# A minibinder against Ycf48/Hcf136: edits along the interface

## The starting interface

The starting design was a 93-residue minibinder that lay against a strand of its target, the photosynthesis system II assembly factor Ycf48/Hcf136-like domain-containing protein from Gammaproteobacteria. None of these binders was made or assayed; all structures and binding effects are predictions.

Target sequence: MIGTGQPATLLVYGLRGNLYRSTDFGSTWEQVELNAARGALEFGLSGATLLDDGSLVIVGNGGSVIRSTDHGQTFSVFNRADRISLSAVTAAGNGDLILAGQGGVRVSAATGAELGQ

Starting design: DNYYLEGVATEGGVTETIYQKISASAENITTTFHLRDKDGKEKTYTVSMNFQSILKLLDKEEEYLGILIFTPDPKLQVKERIFKTEEAMLAYQ

Binder strand 5 formed the central contact, with Gly66, Leu68 and Phe70 making backbone hydrogen bonds to target Tyr13, Leu11 and Thr9, respectively. Binder helix 1 covered target Val12, Tyr20 and Trp29, strand 4 met target Ile2, Leu10 and Phe25, and strand 6 supplied polar contacts near target Thr49. Each variant was built on, and compared with, the best design so far, called the incumbent.

## Strand 5 and its neighbors

The first variant combined p.Gly66Asn and p.Leu68Ile. Gly66 had offered only its backbone to target Tyr13, while Leu68 had rested against target Leu11, Ala48, Leu50 and Leu56. Computed binding went up, and both edits were carried forward. Asn66 lay against target Tyr13 and added a hydrogen bond to its backbone, while Ile68 touched target Tyr13, Leu50 and Leu56. The small amide plausibly reinforced the strand pairing, although this comparison could not separate the two edits.

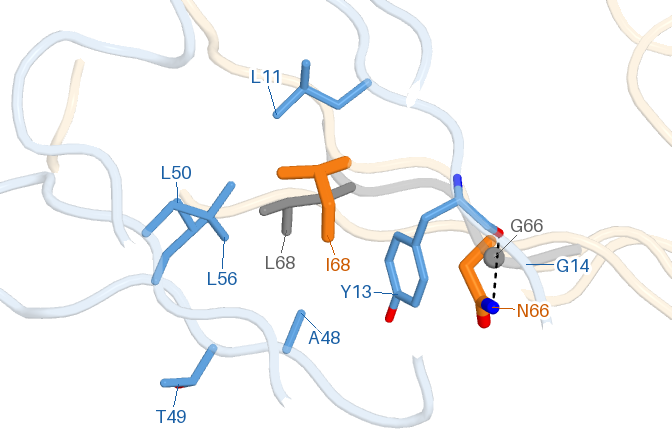
Edits p.Gly66Asn and p.Leu68Ile, with old side chains in gray, new ones in orange, and target residues including Leu11, Tyr13 and Leu56 in blue. Each close-up shows one of several predicted models, with close polar atoms joined by dashes; the text counts only contacts that most of the models share.

Next, p.Ser53Val was paired with the reversion p.Ile68Leu. Ser53, in helix 1, had hydrogen-bonded to target Trp29 and the backbone of target Gly26; Ile68 had touched target Tyr13, Leu50 and Leu56. The prediction was about level, and the incumbent stayed. Val53 made nonpolar contact with target Trp29, and Leu68 met target Leu11 and Leu56. Packing against the indole may have offset the lost hydrogen bonds.

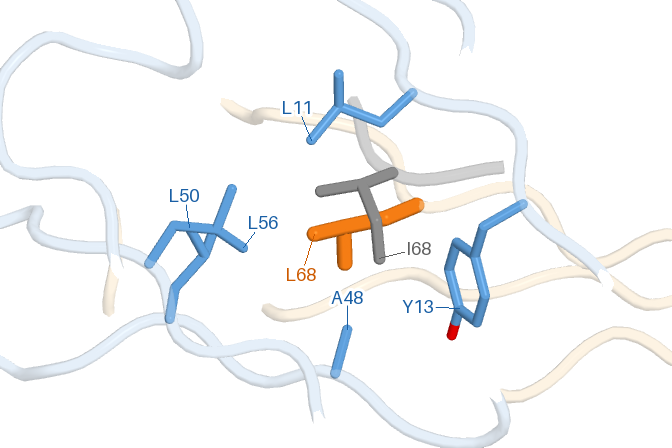
The p.Ile68Leu edit beside target Leu11, Tyr13, Leu50 and Leu56.

In strand 4, p.Lys43Met replaced a lysine that had no lasting contact with the target. Computed binding was essentially unchanged, and the edit was dropped. Met43 reached target Met1, but contact with a potentially mobile chain end probably counted for little.

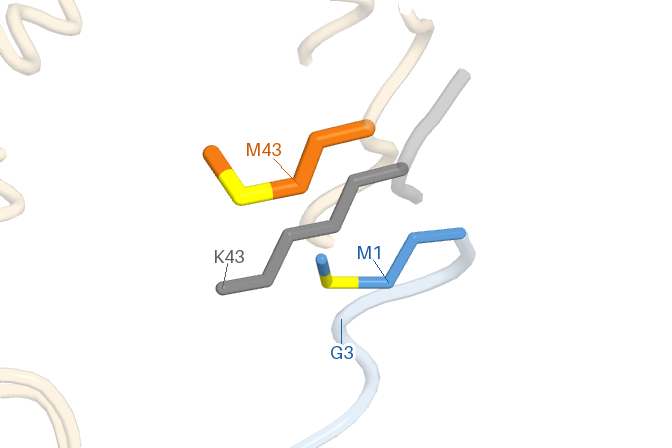
The p.Lys43Met edit near target Met1 and Gly3.

The edit p.Phe70Tyr added a hydroxyl to a ring that sat among target Thr9, Leu11, Leu50, Leu56, His71 and Gly72. The calculation showed no clear preference, so Phe70 remained. Tyr70 kept all these neighbors except target Gly72, and its hydroxyl apparently found no useful partner.

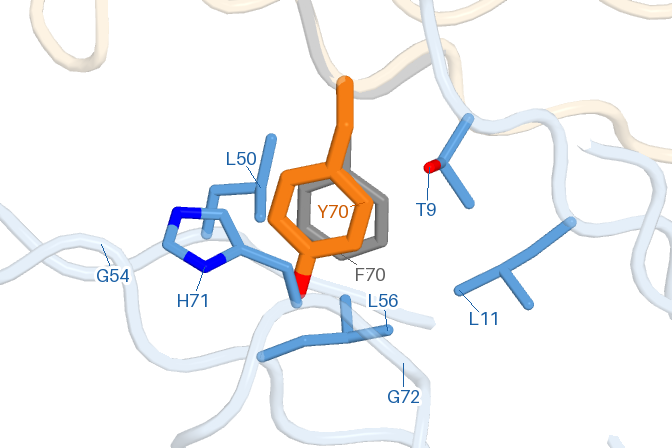
The p.Phe70Tyr edit among target Leu11, Leu50, Leu56 and His71.

In strand 6, p.Gln77Val removed an amide that had touched target Leu50 and hydrogen-bonded to the backbone of target Leu50 and Leu51. Predicted binding held steady, and Gln77 was retained. Valine preserved only the nonpolar contact, suggesting that those hydrogen bonds offered little net benefit over bonds to water.

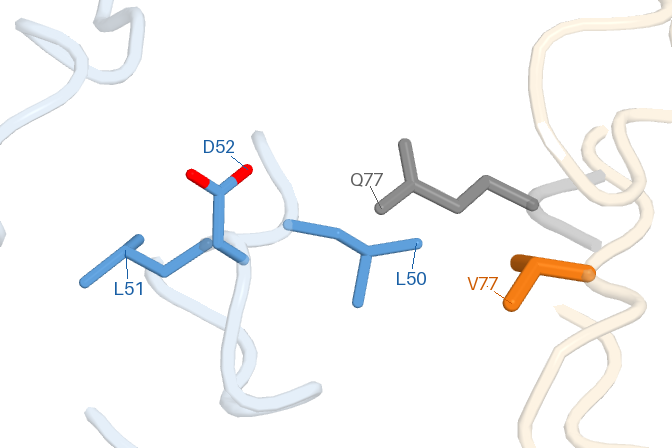
The p.Gln77Val edit beside target Leu50, Leu51 and Asp52.

## The loops and the end of strand 5

In the loop after strand 5, p.Pro72Asp replaced a proline that only grazed target Thr4 and Gln6. The variant came out even in the prediction and was set aside. Asp72 lay against target Gly5 and Gln6 and hydrogen-bonded to their backbone. The cost of ordering this segment and desolvating a carboxylate may have cancelled the benefit.

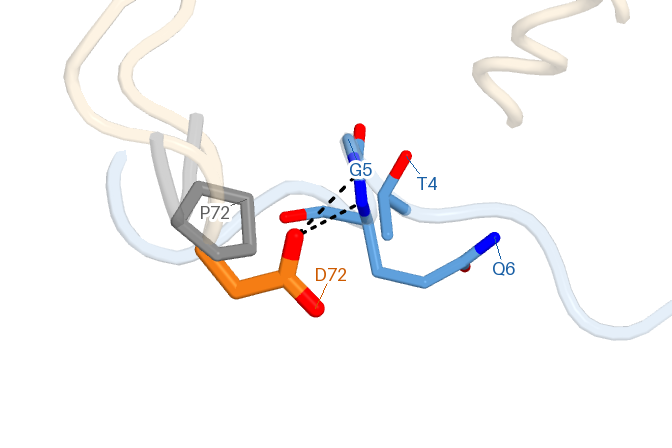
The p.Pro72Asp edit with target Thr4, Gly5 and Gln6.

Another loop edit, p.Ala24Pro, altered a residue away from the interface. Computed binding scarcely moved, and Ala24 stayed. Proline likewise made no persistent contact, and any stiffening of this loop seemed unimportant.

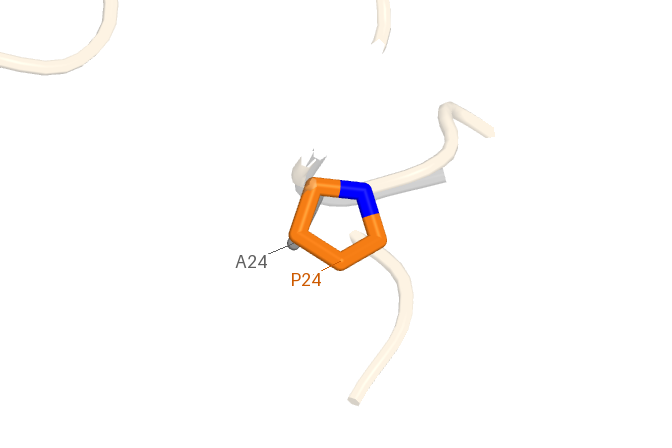
The p.Ala24Pro edit, with no target residue close enough to be drawn.

On strand 5, p.Ile69Tyr enlarged a side chain that had leaned on target Leu10. It was neither favored nor disfavored by the calculation and was not kept. Tyr69 met the same leucine, so the larger ring appeared to add nothing that isoleucine lacked.

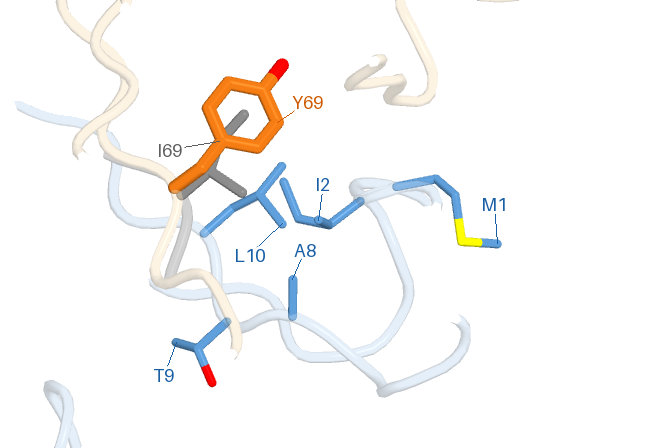
The p.Ile69Tyr edit near target Ile2, Ala8 and Leu10.

With p.Asp73Tyr, an aromatic ring replaced a loop carboxylate that had no regular target partner. Predicted binding stayed about the same, leaving the incumbent in place. Tyr73 touched target Thr4, a small polar residue that probably buried little of the ring.

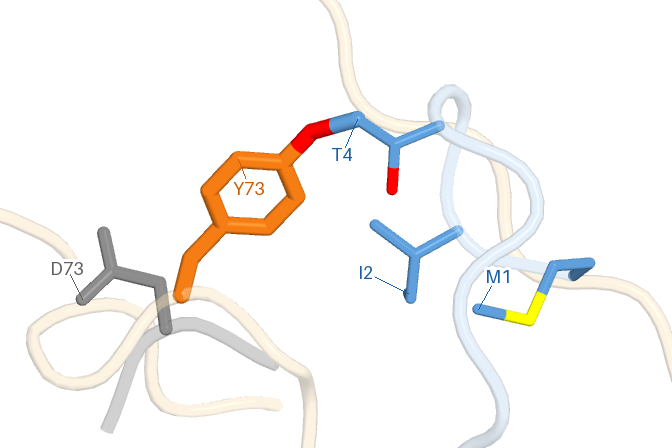
The p.Asp73Tyr edit near target Met1, Ile2 and Thr4.

The edit p.Pro72Tyr put the same ring one position earlier, where proline had brushed target Thr4 and Gln6. This variant came out far behind in the prediction and was discarded. It could not be placed reliably on the target, so no contacts were available to explain the result. Because aspartate had been tolerated, the bulky ring was a likelier cause than the loss of proline.

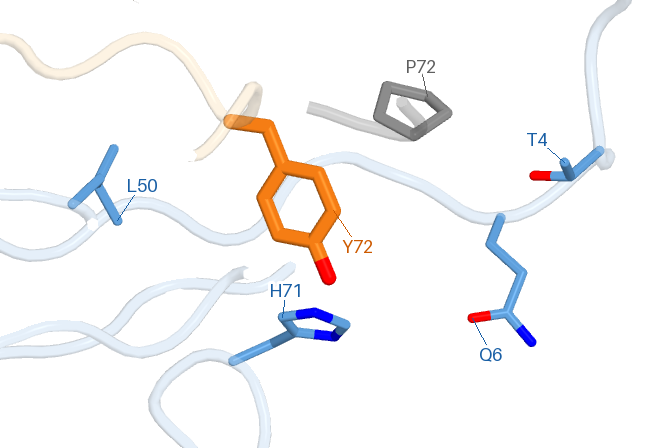
The p.Pro72Tyr variant laid onto the earlier design's pose, with target Thr4, Gln6, Leu50 and His71.

At the end of strand 5, p.Phe70Val removed the ring that had spanned target Thr9, Leu11, Leu50, Leu56, His71 and Gly72. The edit was predicted to boost binding and entered the incumbent. Val70 kept the backbone bond to target Thr9 and still touched target Leu50, Leu56 and His71. Binder Ile68 shifted from target Tyr13 and Leu50 to target Leu11 and Ala48, and binder Pro72 met target Pro7. A compact, β-branched side chain, well suited to strands, may have let the paired strands settle together more comfortably.

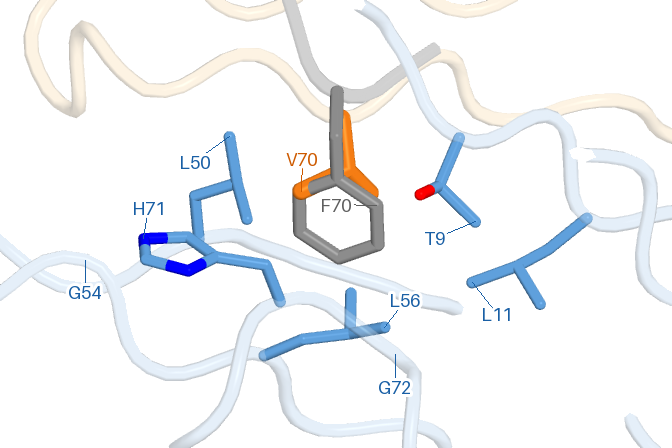
The p.Phe70Val edit among target Thr9, Leu50, Leu56 and His71.

The loop was then changed by p.Thr71Leu and p.Pro72Met together. Thr71 had made glancing contact with target Ile2, Pro7, Ala8 and His71, and Pro72 had rested on target Pro7. Computed binding showed no real change, and neither edit was adopted. Leu71 reached target Ile2, Gln6 and Ala8, while Met72 met target His71. Added packing against these loops seemed to bring little, though flexible methionine was accommodated in this pairing.

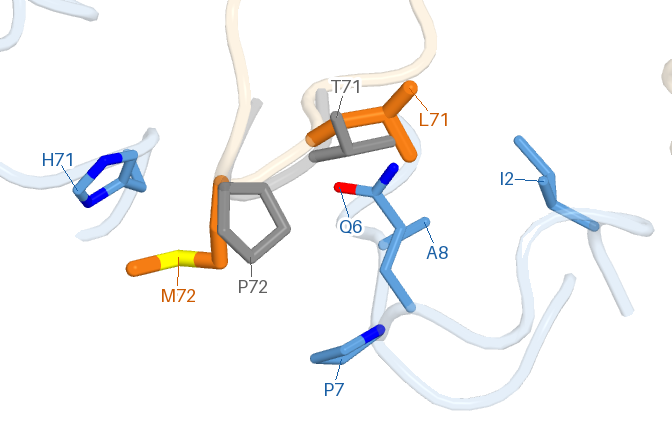
Edits p.Thr71Leu and p.Pro72Met near target Ile2, Gln6, Pro7, Ala8 and His71.

## Helix 1, strand 4 and the strand pairing

One variant joined p.Ser53Tyr to p.Asn66Trp. Ser53 had hydrogen-bonded to target Gly26 and Trp29, and the Asn66 side chain to the backbone of target Tyr13. The pair was disfavored by the calculation and rejected. Tyr53 lay against target Trp29, while Trp66 touched target Tyr13 and bonded to the backbone of target Ser46. Loss of the earlier side-chain hydrogen bonds was a plausible cause, but this variant alone could not implicate either edit.

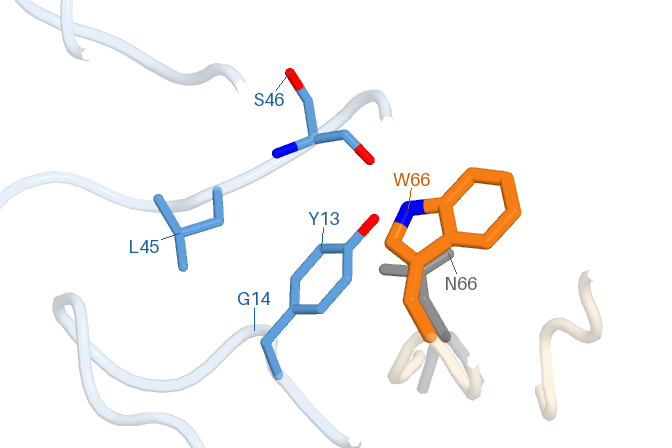
The p.Asn66Trp edit beside target Tyr13, Gly14, Leu45 and Ser46.

In strand 4, p.Tyr45Leu replaced a tyrosine that had not consistently touched the target. The variant came out ahead in the prediction and became the incumbent. Binder Leu45 settled against target Ile2, and binder Met49 gained contact with target Phe25. The smaller aliphatic side chain probably fitted the isoleucine better, helping to hold the target's N-terminal segment along strand 4.

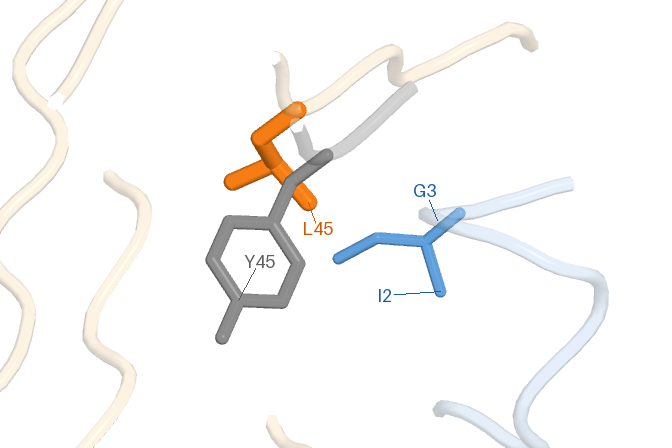
The p.Tyr45Leu edit next to target Ile2 and Gly3.

Applied alone, p.Asn66Trp replaced the amide that lay against target Tyr13 and bonded to its backbone. Computed binding went down, so Asn66 was kept. Trp66 preserved the backbone pairing and still touched the tyrosine, but the side-chain hydrogen bond disappeared, and binder Ile68 lost contact with target Leu11, Thr49 and Leu56. The indole may therefore have both removed a useful bond and disturbed nearby packing. This edit could have accounted for the earlier paired result, leaving the effect of p.Ser53Tyr unresolved.

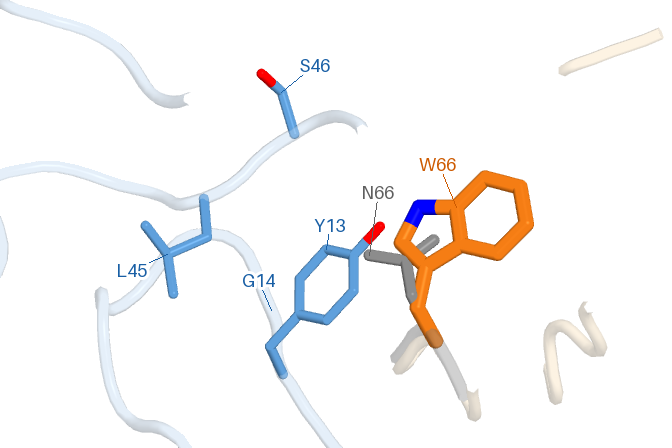
The p.Asn66Trp edit with target Tyr13, Gly14, Leu45 and Ser46.

The edit p.Val70Ala trimmed the side chain that met target Leu50, Leu56 and His71. It was predicted to diminish binding, and Val70 remained. Ala70 retained only the backbone bond to target Thr9. Taken with the aromatic variants, this suggested an optimum size: long enough to reach the leucines, yet smaller than a ring.

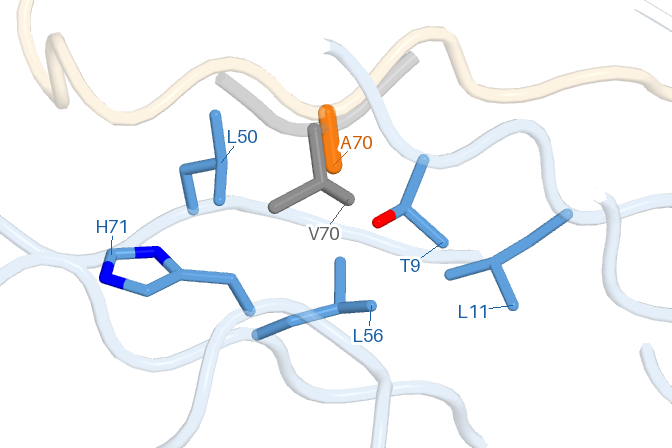
The p.Val70Ala edit among target Thr9, Leu50, Leu56 and His71.

Applied alone, p.Ile68Leu altered a side chain that by then touched target Leu11, Tyr13, Ala48, Thr49 and Leu56. The prediction was roughly a tie, and Ile68 stayed. Leu68 kept the backbone pairing and covered target Leu11, Ala48 and Leu56, so either isomer appeared adequate. This pointed to Asn66 as the likelier source of the first variant's predicted gain, although the surrounding sequence had since changed.

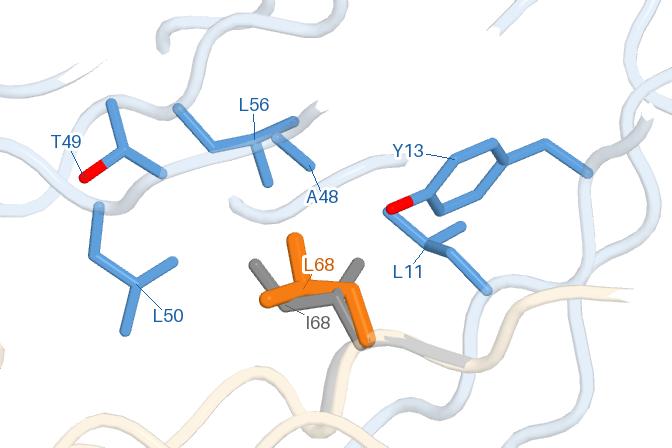
The p.Ile68Leu edit beside target Leu11, Tyr13, Ala48 and Leu56.

## The interface as a whole

The best design carried p.Tyr45Leu, p.Gly66Asn, p.Leu68Ile and p.Phe70Val. It came out far ahead of the starting design in the prediction, and its interface was modelled with confidence.

Final design: DNYYLEGVATEGGVTETIYQKISASAENITTTFHLRDKDGKEKTLTVSMNFQSILKLLDKEEEYLNIIIVTPDPKLQVKERIFKTEEAMLAYQ

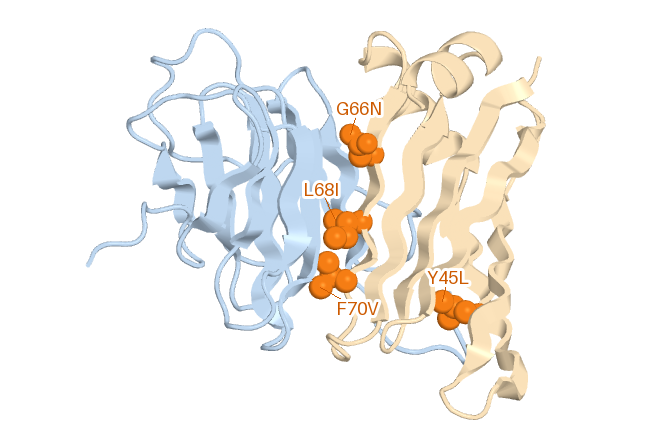
The whole final complex, with the target in pale blue, the binder in pale orange, and side chains that differ from the start as orange spheres.

The predictions favored a binder strand paired through positions 66, 68 and 70 with target Tyr13, Leu11 and Thr9. Position 66 did best with asparagine, which added a hydrogen bond to the target backbone. Position 68 accepted isoleucine or leucine, and position 70 preferred valine against target Leu50 and Leu56. On strand 4, leucine was favored at position 45, facing target Ile2. Binder Met49, Ile54 and Leu57 covered the hydrophobic surface around target Leu10, Val12 and Trp29, although they were never varied.

Extra contacts from binder positions 43 and 71 to 73 brought no clear computed benefit. The calculations argued against tryptophan at 66, against alanine or an aromatic ring in place of valine at 70, and most strongly against tyrosine at 72. Overall, they favored modest, well-fitting side chains around an intact strand pairing.